A binder for this site on a phage protein from Solobacterium faced a mixed chemical problem: a helix displayed leucine, methionine and phenylalanine side chains right beside charged and polar groups. Covering the greasy part meant approaching neighbours that are costly to strip of water. All the structures here were computed, and each effect came from comparing predicted interfaces rather than from measurement.

Target: MHERRKGMVQVKVTQDYFDRERDKLMNVDDQFECSQERAELLTMFGVVKIVREDEEIIEETEVTAEE

Starting antibody Fv: VH: QVQLPESGPRLVKPSETLSLTCSVSGEFDEDLLYLWTWIRQHPGKGLEWIGNINQSGSTYYSPSLKTRLTISIDTSKNQFYLRLNSATAADTAVYYCARFSFDLGLEPTDPDFEVVWGQGTTVTVSS VL: DIVMTQSPLSLPVTPGEPASISCRSSQSLLELDDNSNYDWYLQKPGQSPQLLIYLTSNRFSGVPDRFSGSGSGTYFTLKISRVEAEDVGVYYCMQVVDSISTFGQGTKVEIK

Modelled complex:
């Protein structure tokens, strides 16, 4: 995705968990997008980590995103 | 009303192990994410986070306590435990347990987040 | 390793007036991690802590809308738009970084 929508972030799964919203087992290293708030809650419960923007690519996109 | 009674010895001798159990009323729901937490408060002082354990068994510990600390859970009994080895007078505190829960399945942008607290139990480490 | 510094440590208030509490993390800006967030707790005298704000700005269930949280980086605030007598107690910020939590030292709010 060239530009991220406001409030959406990409996460990477760090522990297997069943995701009822997606109705599937998420495995370690799977990635998906969700709201900032959901990503932070999933991080608090230890099942994902928010993907920091790639220092070369994603970081530049987020610096310019005010769309 | 859900309760989280903390139980265990209220007087612990120095060098012995401080052990507490937190019993959570209600049943474990496999469709929720859980986080079981211990905190403490020394006499006349502020709150100190001890550590937590999630439903996968992963633990996260305060760096200052990590070498002496074990947190574990038995989901079939809906109980979680605190074990702090080599107790000293500095471990005298009120100990609180809490369970946080998160329902993953209802709305992508509308988190269903709950917390249940224990009432706290005082543990004194003294000879 | 992280130290959370709250300001002020004591906050006498008049009912009906606003109040503001700040919290600063000792985290280096060079080490700042997007996986960090802040919670705010209130401990009323003789009670267990209660959650007010989670994830920087979200009110926990049942928390009145006079409470608001905001901030970014290493600096965070809790605001009470109109303090009420029931708001007295000790307020704590807590930073969560990679699932490790650190409380601030607390701010005692009391009626003057």
């Amino acid at each position: 995705m060239h530009e991220r929508r406001k409030g959406m972030v990409q996460v990477k799964v760090t522990q297997d968990y069943f995701d009822r919203e997606r109705d599937k087992l998420m495995n370690v290293d799977d990635q998906f997008e969700c709201s900032q708030e959901r990503a932070e809650l999933l991080t608090m419960f230890g099942v994902v980590k928010i993907v920091r923007e790639d220092e070369e690519i994603i970081e530049e996109t987020e610096v310019t995103a005010e769309e | 009303q859900v309760q989280l009674p903390e139980s265990g010895p209220r007087l612990v001798k120095p060098s012995e192990t401080l052990s507490l159990t937190c019993s959570v009323s209600g049943e474990f729901d496999e469709d929720l994410l859980y986080l079981w937490t211990w905190i403490r408060q020394h006499p006349g002082k502020g709150l100190e986070w001890i550590g937590n354990i999630n439903q996968s068994g992963s633990t996260y510990y305060s760096p200052s306590l990590k070498t002496r600390l074990t947190i574990s859970i038995d989901t079939s009994k809906n109980q979680f435990y605190l074990r702090l080895n080599s107790a000293t007078a500095a471990d005298t505190a009120v100990y609180y347990c809490a369970r946080f829960s998160f329902d993953l399945g209802l709305e992508p942008t509308d988190p269903d987040f709950e917390v249940v607290w224990g009432q706290g139990t005082t543990v004194t480490v003294s000879s | 390793d992280i130290v959370m510094t709250q300001s002020p440590l004591s906050l006498p208030v008049t009912p009906g007036e606003p109040a503001s509490i700040s919290c600063r993390s000792s985290q280096s800006l060079l080490e700042l991690d997007d996986n960090s967030n802040y919670d705010w707790y209130l401990q009323k005298p003789g009670q267990s802590p209660q959650l007010l704000i989670y994830l920087t700005s979200n009110r926990f269930s049942g928390v009145p809308d006079r409470f608001s949280g905001s901030g970014s980086g290493t600096y965070f605030t809790l605001k009470i738009s109109r303090v009420e007598a029931e708001d007295v107690g000790v307020y704590y910020c807590m930073q969560v970084v990679d699932s490790i939590s650190t409380f601030g030292q607390g701010t005692k709010v009391e009626i003057k």

Numbering is sequential along each chain, not by an antibody scheme. Antibody residues are labelled heavy or light; all others belong to the target.

## Design 1

In heavy S101T + heavy F102Q + light L32F + light L55I, two packing residues changed. Heavy F102, in CDR-H3, had rested on L41, L42 and F45, and light L55 on E37, E40 and L41; the other two made little or no contact. The combination was predicted to be damaging, and the start remained the working design. No reliable pose emerged. Putting an amide against three hydrophobic residues was a plausible cause, though not an isolated one.

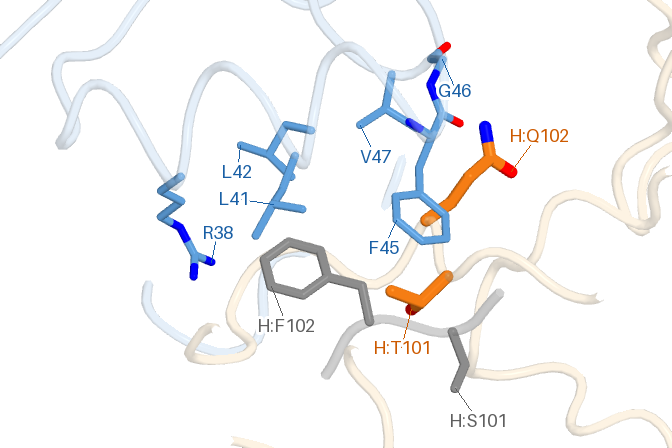
Heavy F102Q + heavy S101T laid onto the earlier pose near L41, L42 and F45, with old side chains gray, new ones orange and target residues blue. Dashes in these pictures mark polar contacts in a single prediction; only those that persist from model to model count as bonds in the text.

## Design 2

Heavy L104Q replaced a CDR-H3 leucine that lay against Y17 and L42 and hydrogen-bonded to R38 through its backbone. The modelled interaction got stronger, making this the working design. Glutamine bonded to R38 and the backbone of F18 and R20, while heavy S58 gained a bond to Q15. An amide probably suited this edge because it could satisfy polar groups that leucine could only cover.

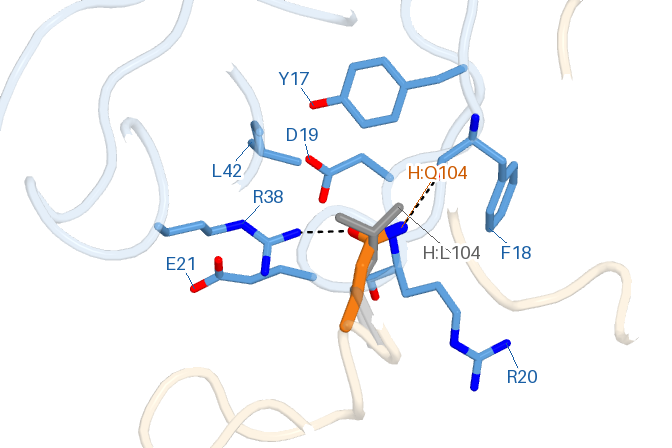
Heavy L104Q with F18, R20 and R38.

## Design 3

Next came heavy S56P + heavy F100I. The CDR-H2 serine had grazed D16, and the CDR-H3 phenylalanine had covered M44 and F45. The pair was predicted to be tolerated, without being adopted. Proline met Q15 and isoleucine kept F45, so an aromatic ring seemed dispensable at heavy 100.

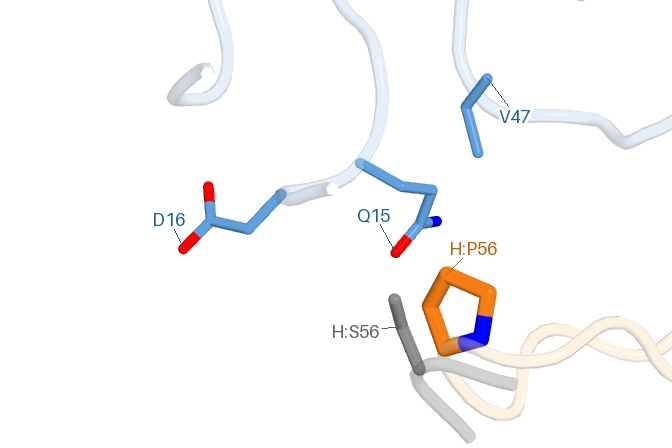
Heavy S56P near Q15 and D16.

## Design 4

Heavy L33D + heavy Y60Q + heavy Q104L altered a CDR-H1 leucine on Y17 and F45, a tyrosine hydrogen-bonded to Q15, and the glutamine bonded to F18, R20 and R38. This was expected to be a weaker binder and was dropped. The pose shifted, and although aspartate paired with R20, the bonds from heavy 58 and 60 to Q15 disappeared, as did the glutamine's side-chain bonds. One salt bridge apparently could not repay the losses.

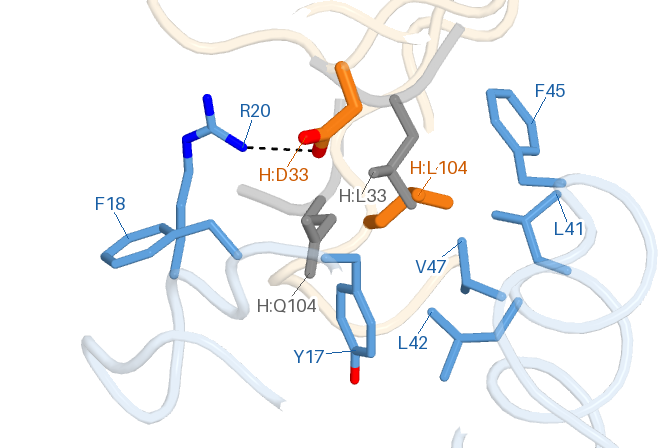
Heavy Q104L + heavy L33D near Y17, R20 and F45.

## Design 5

Heavy S101T + light N37F changed a serine that brushed F45 and a CDR-L1 asparagine with no lasting contact. Together they were predicted to be advantageous and entered the working design. Threonine still only brushed F45, but phenylalanine settled on M44; heavy S56 also bonded to Q15, and heavy F113 reached L41. Covering methionine with a ring was the likelier explanation, although neither substitution was tested alone.

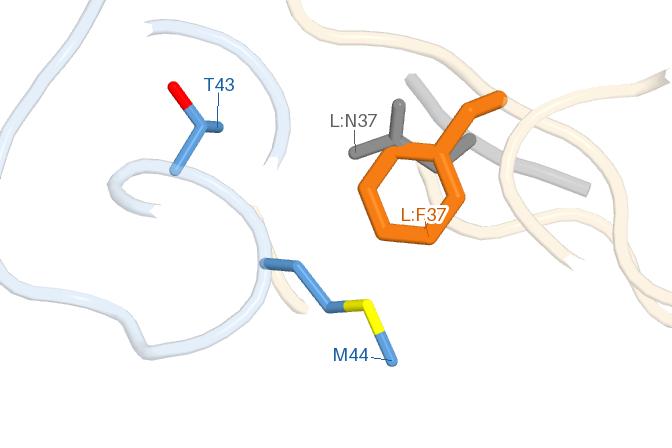
Light N37F beside T43 and M44.

## Design 6

In heavy Q104L + heavy P108G + light N35D, the glutamine had been bonded to F18, R20 and R38, while the proline had no steady partner. Light N35 had touched T43, K49 and I50, bonding to the I50 backbone. The modelled interaction got weaker, so the working design stood. Leucine merely leaned on R38, and aspartate only grazed R52. Losing both sets of hydrogen bonds probably outweighed gains elsewhere.

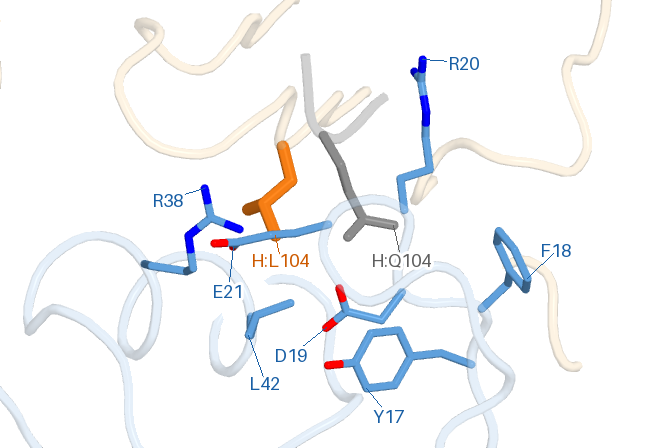
Heavy Q104L with F18, R20 and R38.

## Design 7

Heavy L35V + heavy L106M + light D34S + light D98N involved two contacting residues, heavy L35 on F45 and light D34 on I50. The expected binding was essentially unchanged, and none was kept. Valine and serine preserved those contacts and the other two positions remained unengaged, suggesting that neither acid was needed.

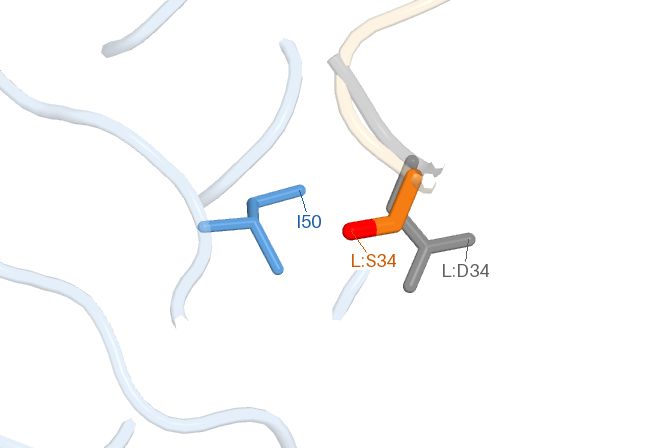
Light D34S next to I50.

## Design 8

Heavy L35F enlarged the CDR-H1 leucine resting on F45. It was predicted to be tolerated but was not retained. The ring reached M44 as well, yet brought no evident benefit; this position seemed to accept hydrophobic side chains of several sizes.

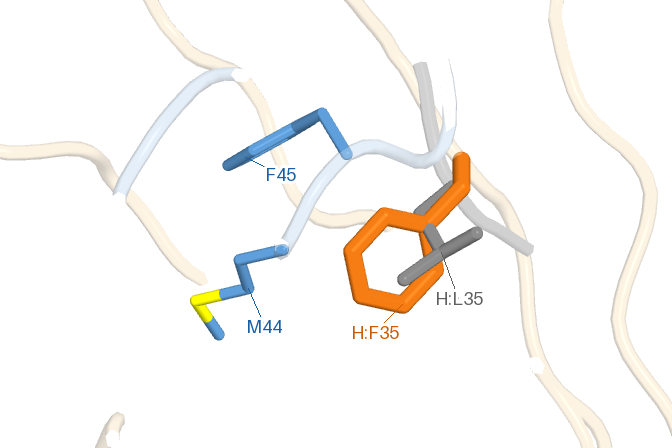
Heavy L35F against M44 and F45.

## Design 9

Heavy F102L exchanged the ring lying on L41 and F45 for a branched chain. A weaker binder was expected, and phenylalanine stayed. Leucine touched the same two residues, so the contacts alone did not explain the loss. A broad, flat ring may have filled the space more completely.

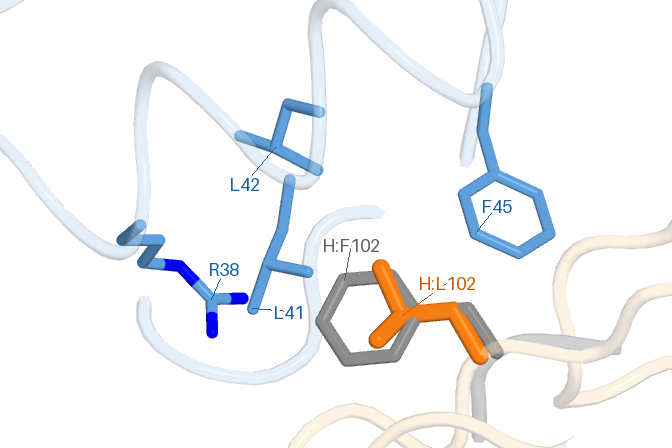
Heavy F102L near L41, L42 and F45.

## Design 10

Heavy S56Q + heavy L106Y replaced a serine bonded to Q15 and a CDR-H3 leucine without a regular partner. The modelled interaction held level, leaving the working design as it was. Glutamine only skimmed Q15 and D16, while tyrosine leaned on R20, perhaps offsetting the lost bond.

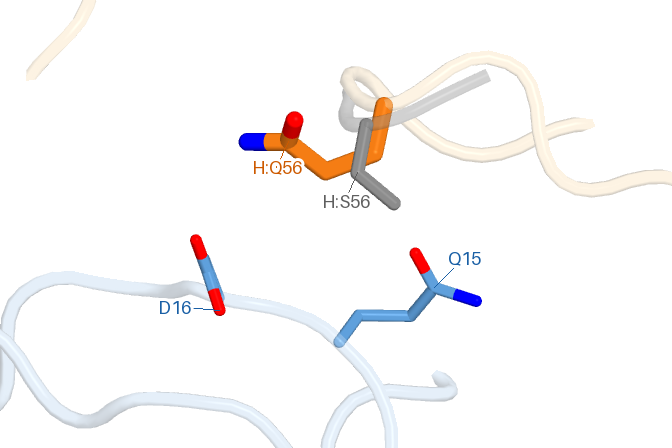
Heavy S56Q near Q15 and D16.

## Design 11

Before heavy L35P + heavy N54L + light L55A, heavy L35 had sat on F45, heavy N54 had lightly touched Q15, F45 and G46, and light L55 had covered E40 and L41. The set was predicted to be severely damaging and was discarded. Proline kept F45 and leucine met Q15, but alanine lost L41. Since valine and phenylalanine had been tolerated at heavy 35, proline may have disturbed the backbone there, though any of the three could have contributed.

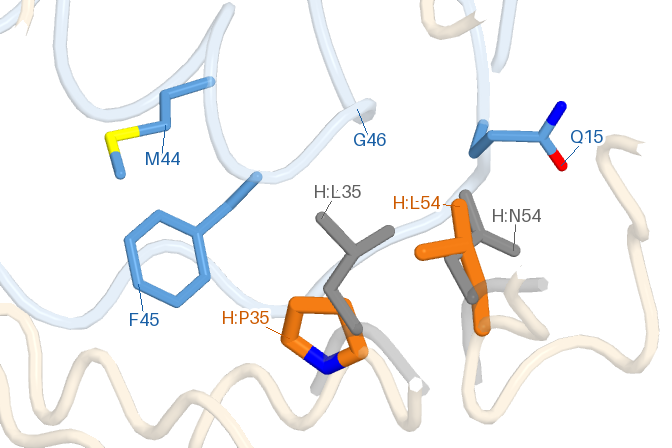
Heavy N54L + heavy L35P near Q15, F45 and G46.

## Design 12

Heavy L33F put a ring where leucine had contacted Y17, F45 and V47. Predicted binding stayed about the same, and leucine was kept. Phenylalanine added L42, but light F37 moved off M44 onto E40 and T43, so the packing seemed redistributed rather than improved.

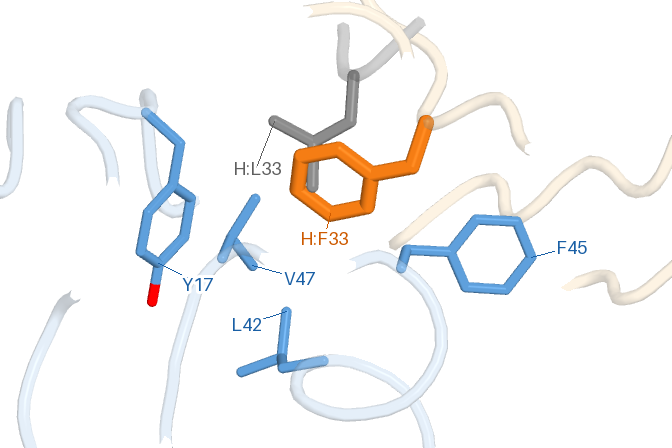
Heavy L33F among Y17, L42, F45 and V47.

## Design 13

Heavy D31R + heavy S56G + heavy P111D + light S36T changed an aspartate grazing R20, the serine bonded to Q15, and two residues without stable contacts. The result was expected to be a stronger binder and became the working design. Heavy D111 formed a salt bridge with R38, heavy D103 gained one with R20, and glycine bonded to Q15 through its backbone. These pairings plausibly outweighed placing heavy R31 near the like-charged R20 and losing the contacts of heavy Q104 with R38 and light F37 with M44.

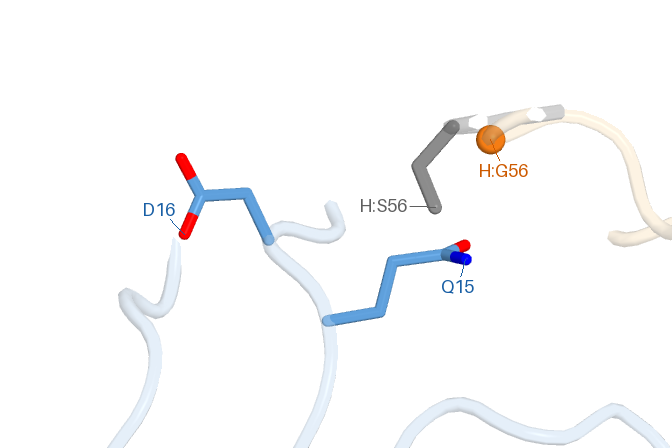
Heavy S56G near Q15 and D16.

## Design 14

For heavy L106Y + light L55R, the heavy leucine had skirted R20, E21 and R38, and the CDR-L2 leucine had covered E40, L41 and M44. The pair was predicted to be tolerated and went no further. Tyrosine stayed peripheral, while arginine paired with E40 but gave up L41 and M44, apparently an even trade.

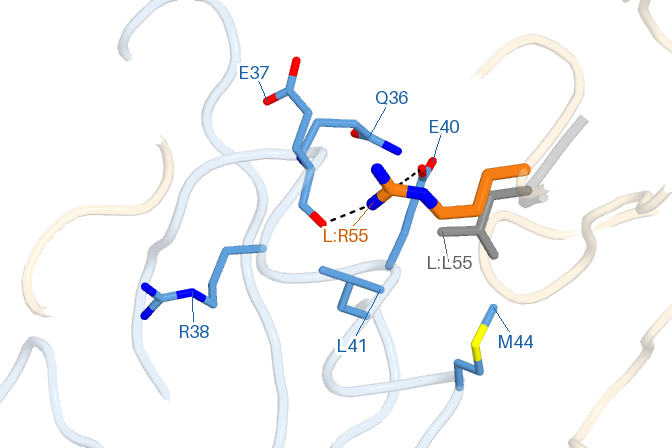
Light L55R by E40, L41 and M44.

## Design 15

Light N58K lengthened a CDR-L2 residue that just reached E37. The modelled interaction hardly changed, so the working design stood. Lysine did form a salt bridge with E37, but such a pair may earn little when water competes for both charges.

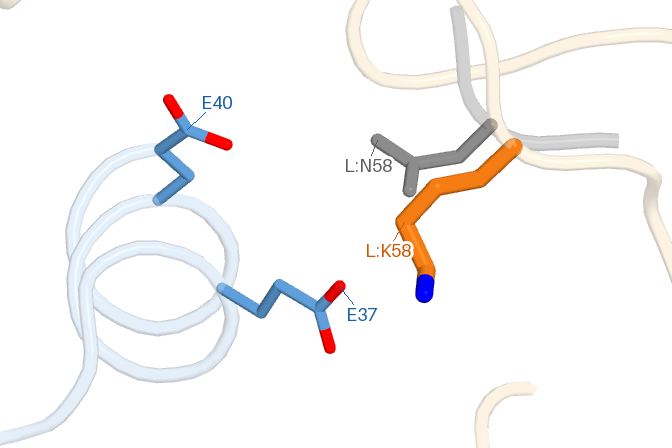
Light N58K with E37 and E40.

## Design 16

Heavy E30P + light N58K + light S101F combined the substitution beside E37 with two at previously unengaged positions in CDR-H1 and CDR-L3. The modelled interaction got stronger, and all three joined the working design. Lysine paired with E37, proline brushed F18, and heavy R31 lay against F18. Light F101, heavy L35 and heavy F100 all closed on M44, while light D34 and light N35 lost their hold on I50. As lysine alone had been neutral, fuller burial of M44 was a likely reason.

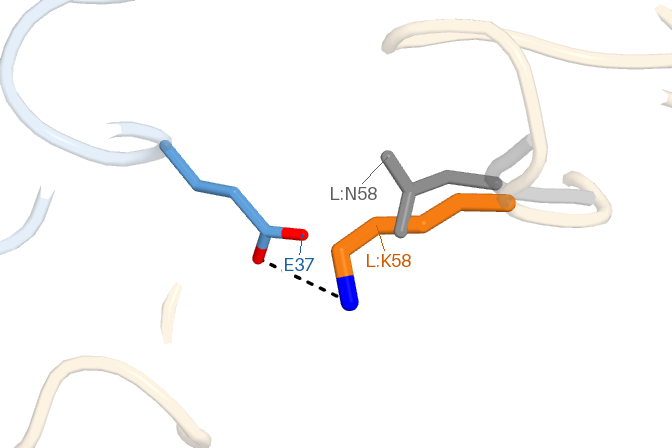
Light N58K at E37, with the old binder laid onto the new pose.

## Design 17

In heavy L33W + heavy F113Y + light F37L + light F101I, heavy L33 had touched Y17, F45 and V47, and heavy F113 had covered L41, M44 and F45. Both light phenylalanines had rested on M44, light F37 also on E40. This was predicted to be damaging and was not kept. Tryptophan added Q15, and tyrosine and leucine kept their predecessors' partners, but isoleucine lost M44. Thinner cover there may have mattered, as may heavy R31 leaving F18 and R20 and heavy N54 losing its bond to Q15.

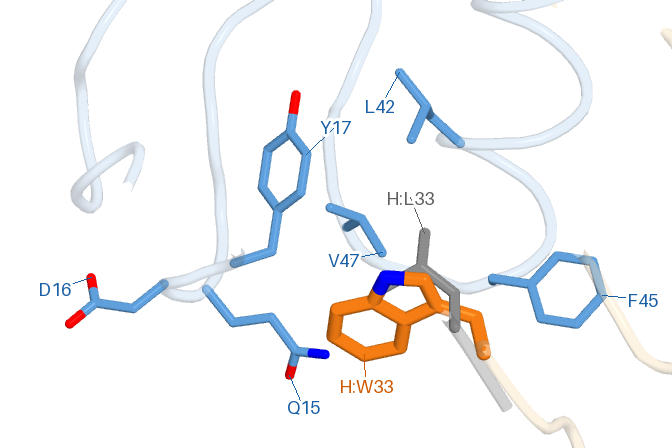
Heavy L33W among Q15, Y17, F45 and V47.

## The overall result

Design 16 was the best, and was expected to be a far stronger binder than the start. It carried heavy E30P + D31R + S56G + S101T + L104Q + P111D and light S36T + N37F + N58K + S101F.

Final sequence: VH: QVQLPESGPRLVKPSETLSLTCSVSGEFDPRLLYLWTWIRQHPGKGLEWIGNINQGGSTYYSPSLKTRLTISIDTSKNQFYLRLNSATAADTAVYYCARFTFDQGLEPTDDDFEVVWGQGTTVTVSS VL: DIVMTQSPLSLPVTPGEPASISCRSSQSLLELDDNTFYDWYLQKPGQSPQLLIYLTSKRFSGVPDRFSGSGSGTYFTLKISRVEAEDVGVYYCMQVVDSIFTFGQGTKVEIK

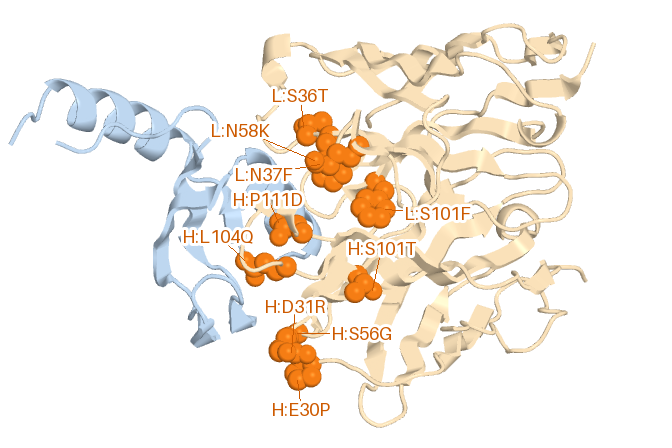
The whole final complex, with the target pale blue, the binder pale orange and side chains differing from the start as orange spheres.

## What the target wanted

The predictions favored hydrophobic cover over L41, L42, M44 and F45. Phenylalanine was preferred at heavy 102, supported by heavy F100, heavy F113 and leucines at heavy 33, heavy 35 and light 55. Rings at light 37 and 101 extended the cover over M44, although both arrived with other substitutions.

Around that patch they favored polar partners: glutamine at heavy 104 for the F18 to R20 stretch, acids at heavy 103 and 111 for R20 and R38, and hydrogen bonds from CDR-H2 to Q15. Extra bulk at heavy 33 or 35, or a lone salt bridge to E37, brought no predicted gain. They argued against leucine at heavy 102 or 104 and, less certainly because these changes came in groups, against polar side chains at heavy 33 or 102, proline at heavy 35, leucine at heavy 54, alanine at light 55 and smaller side chains over M44 at light 37 and 101.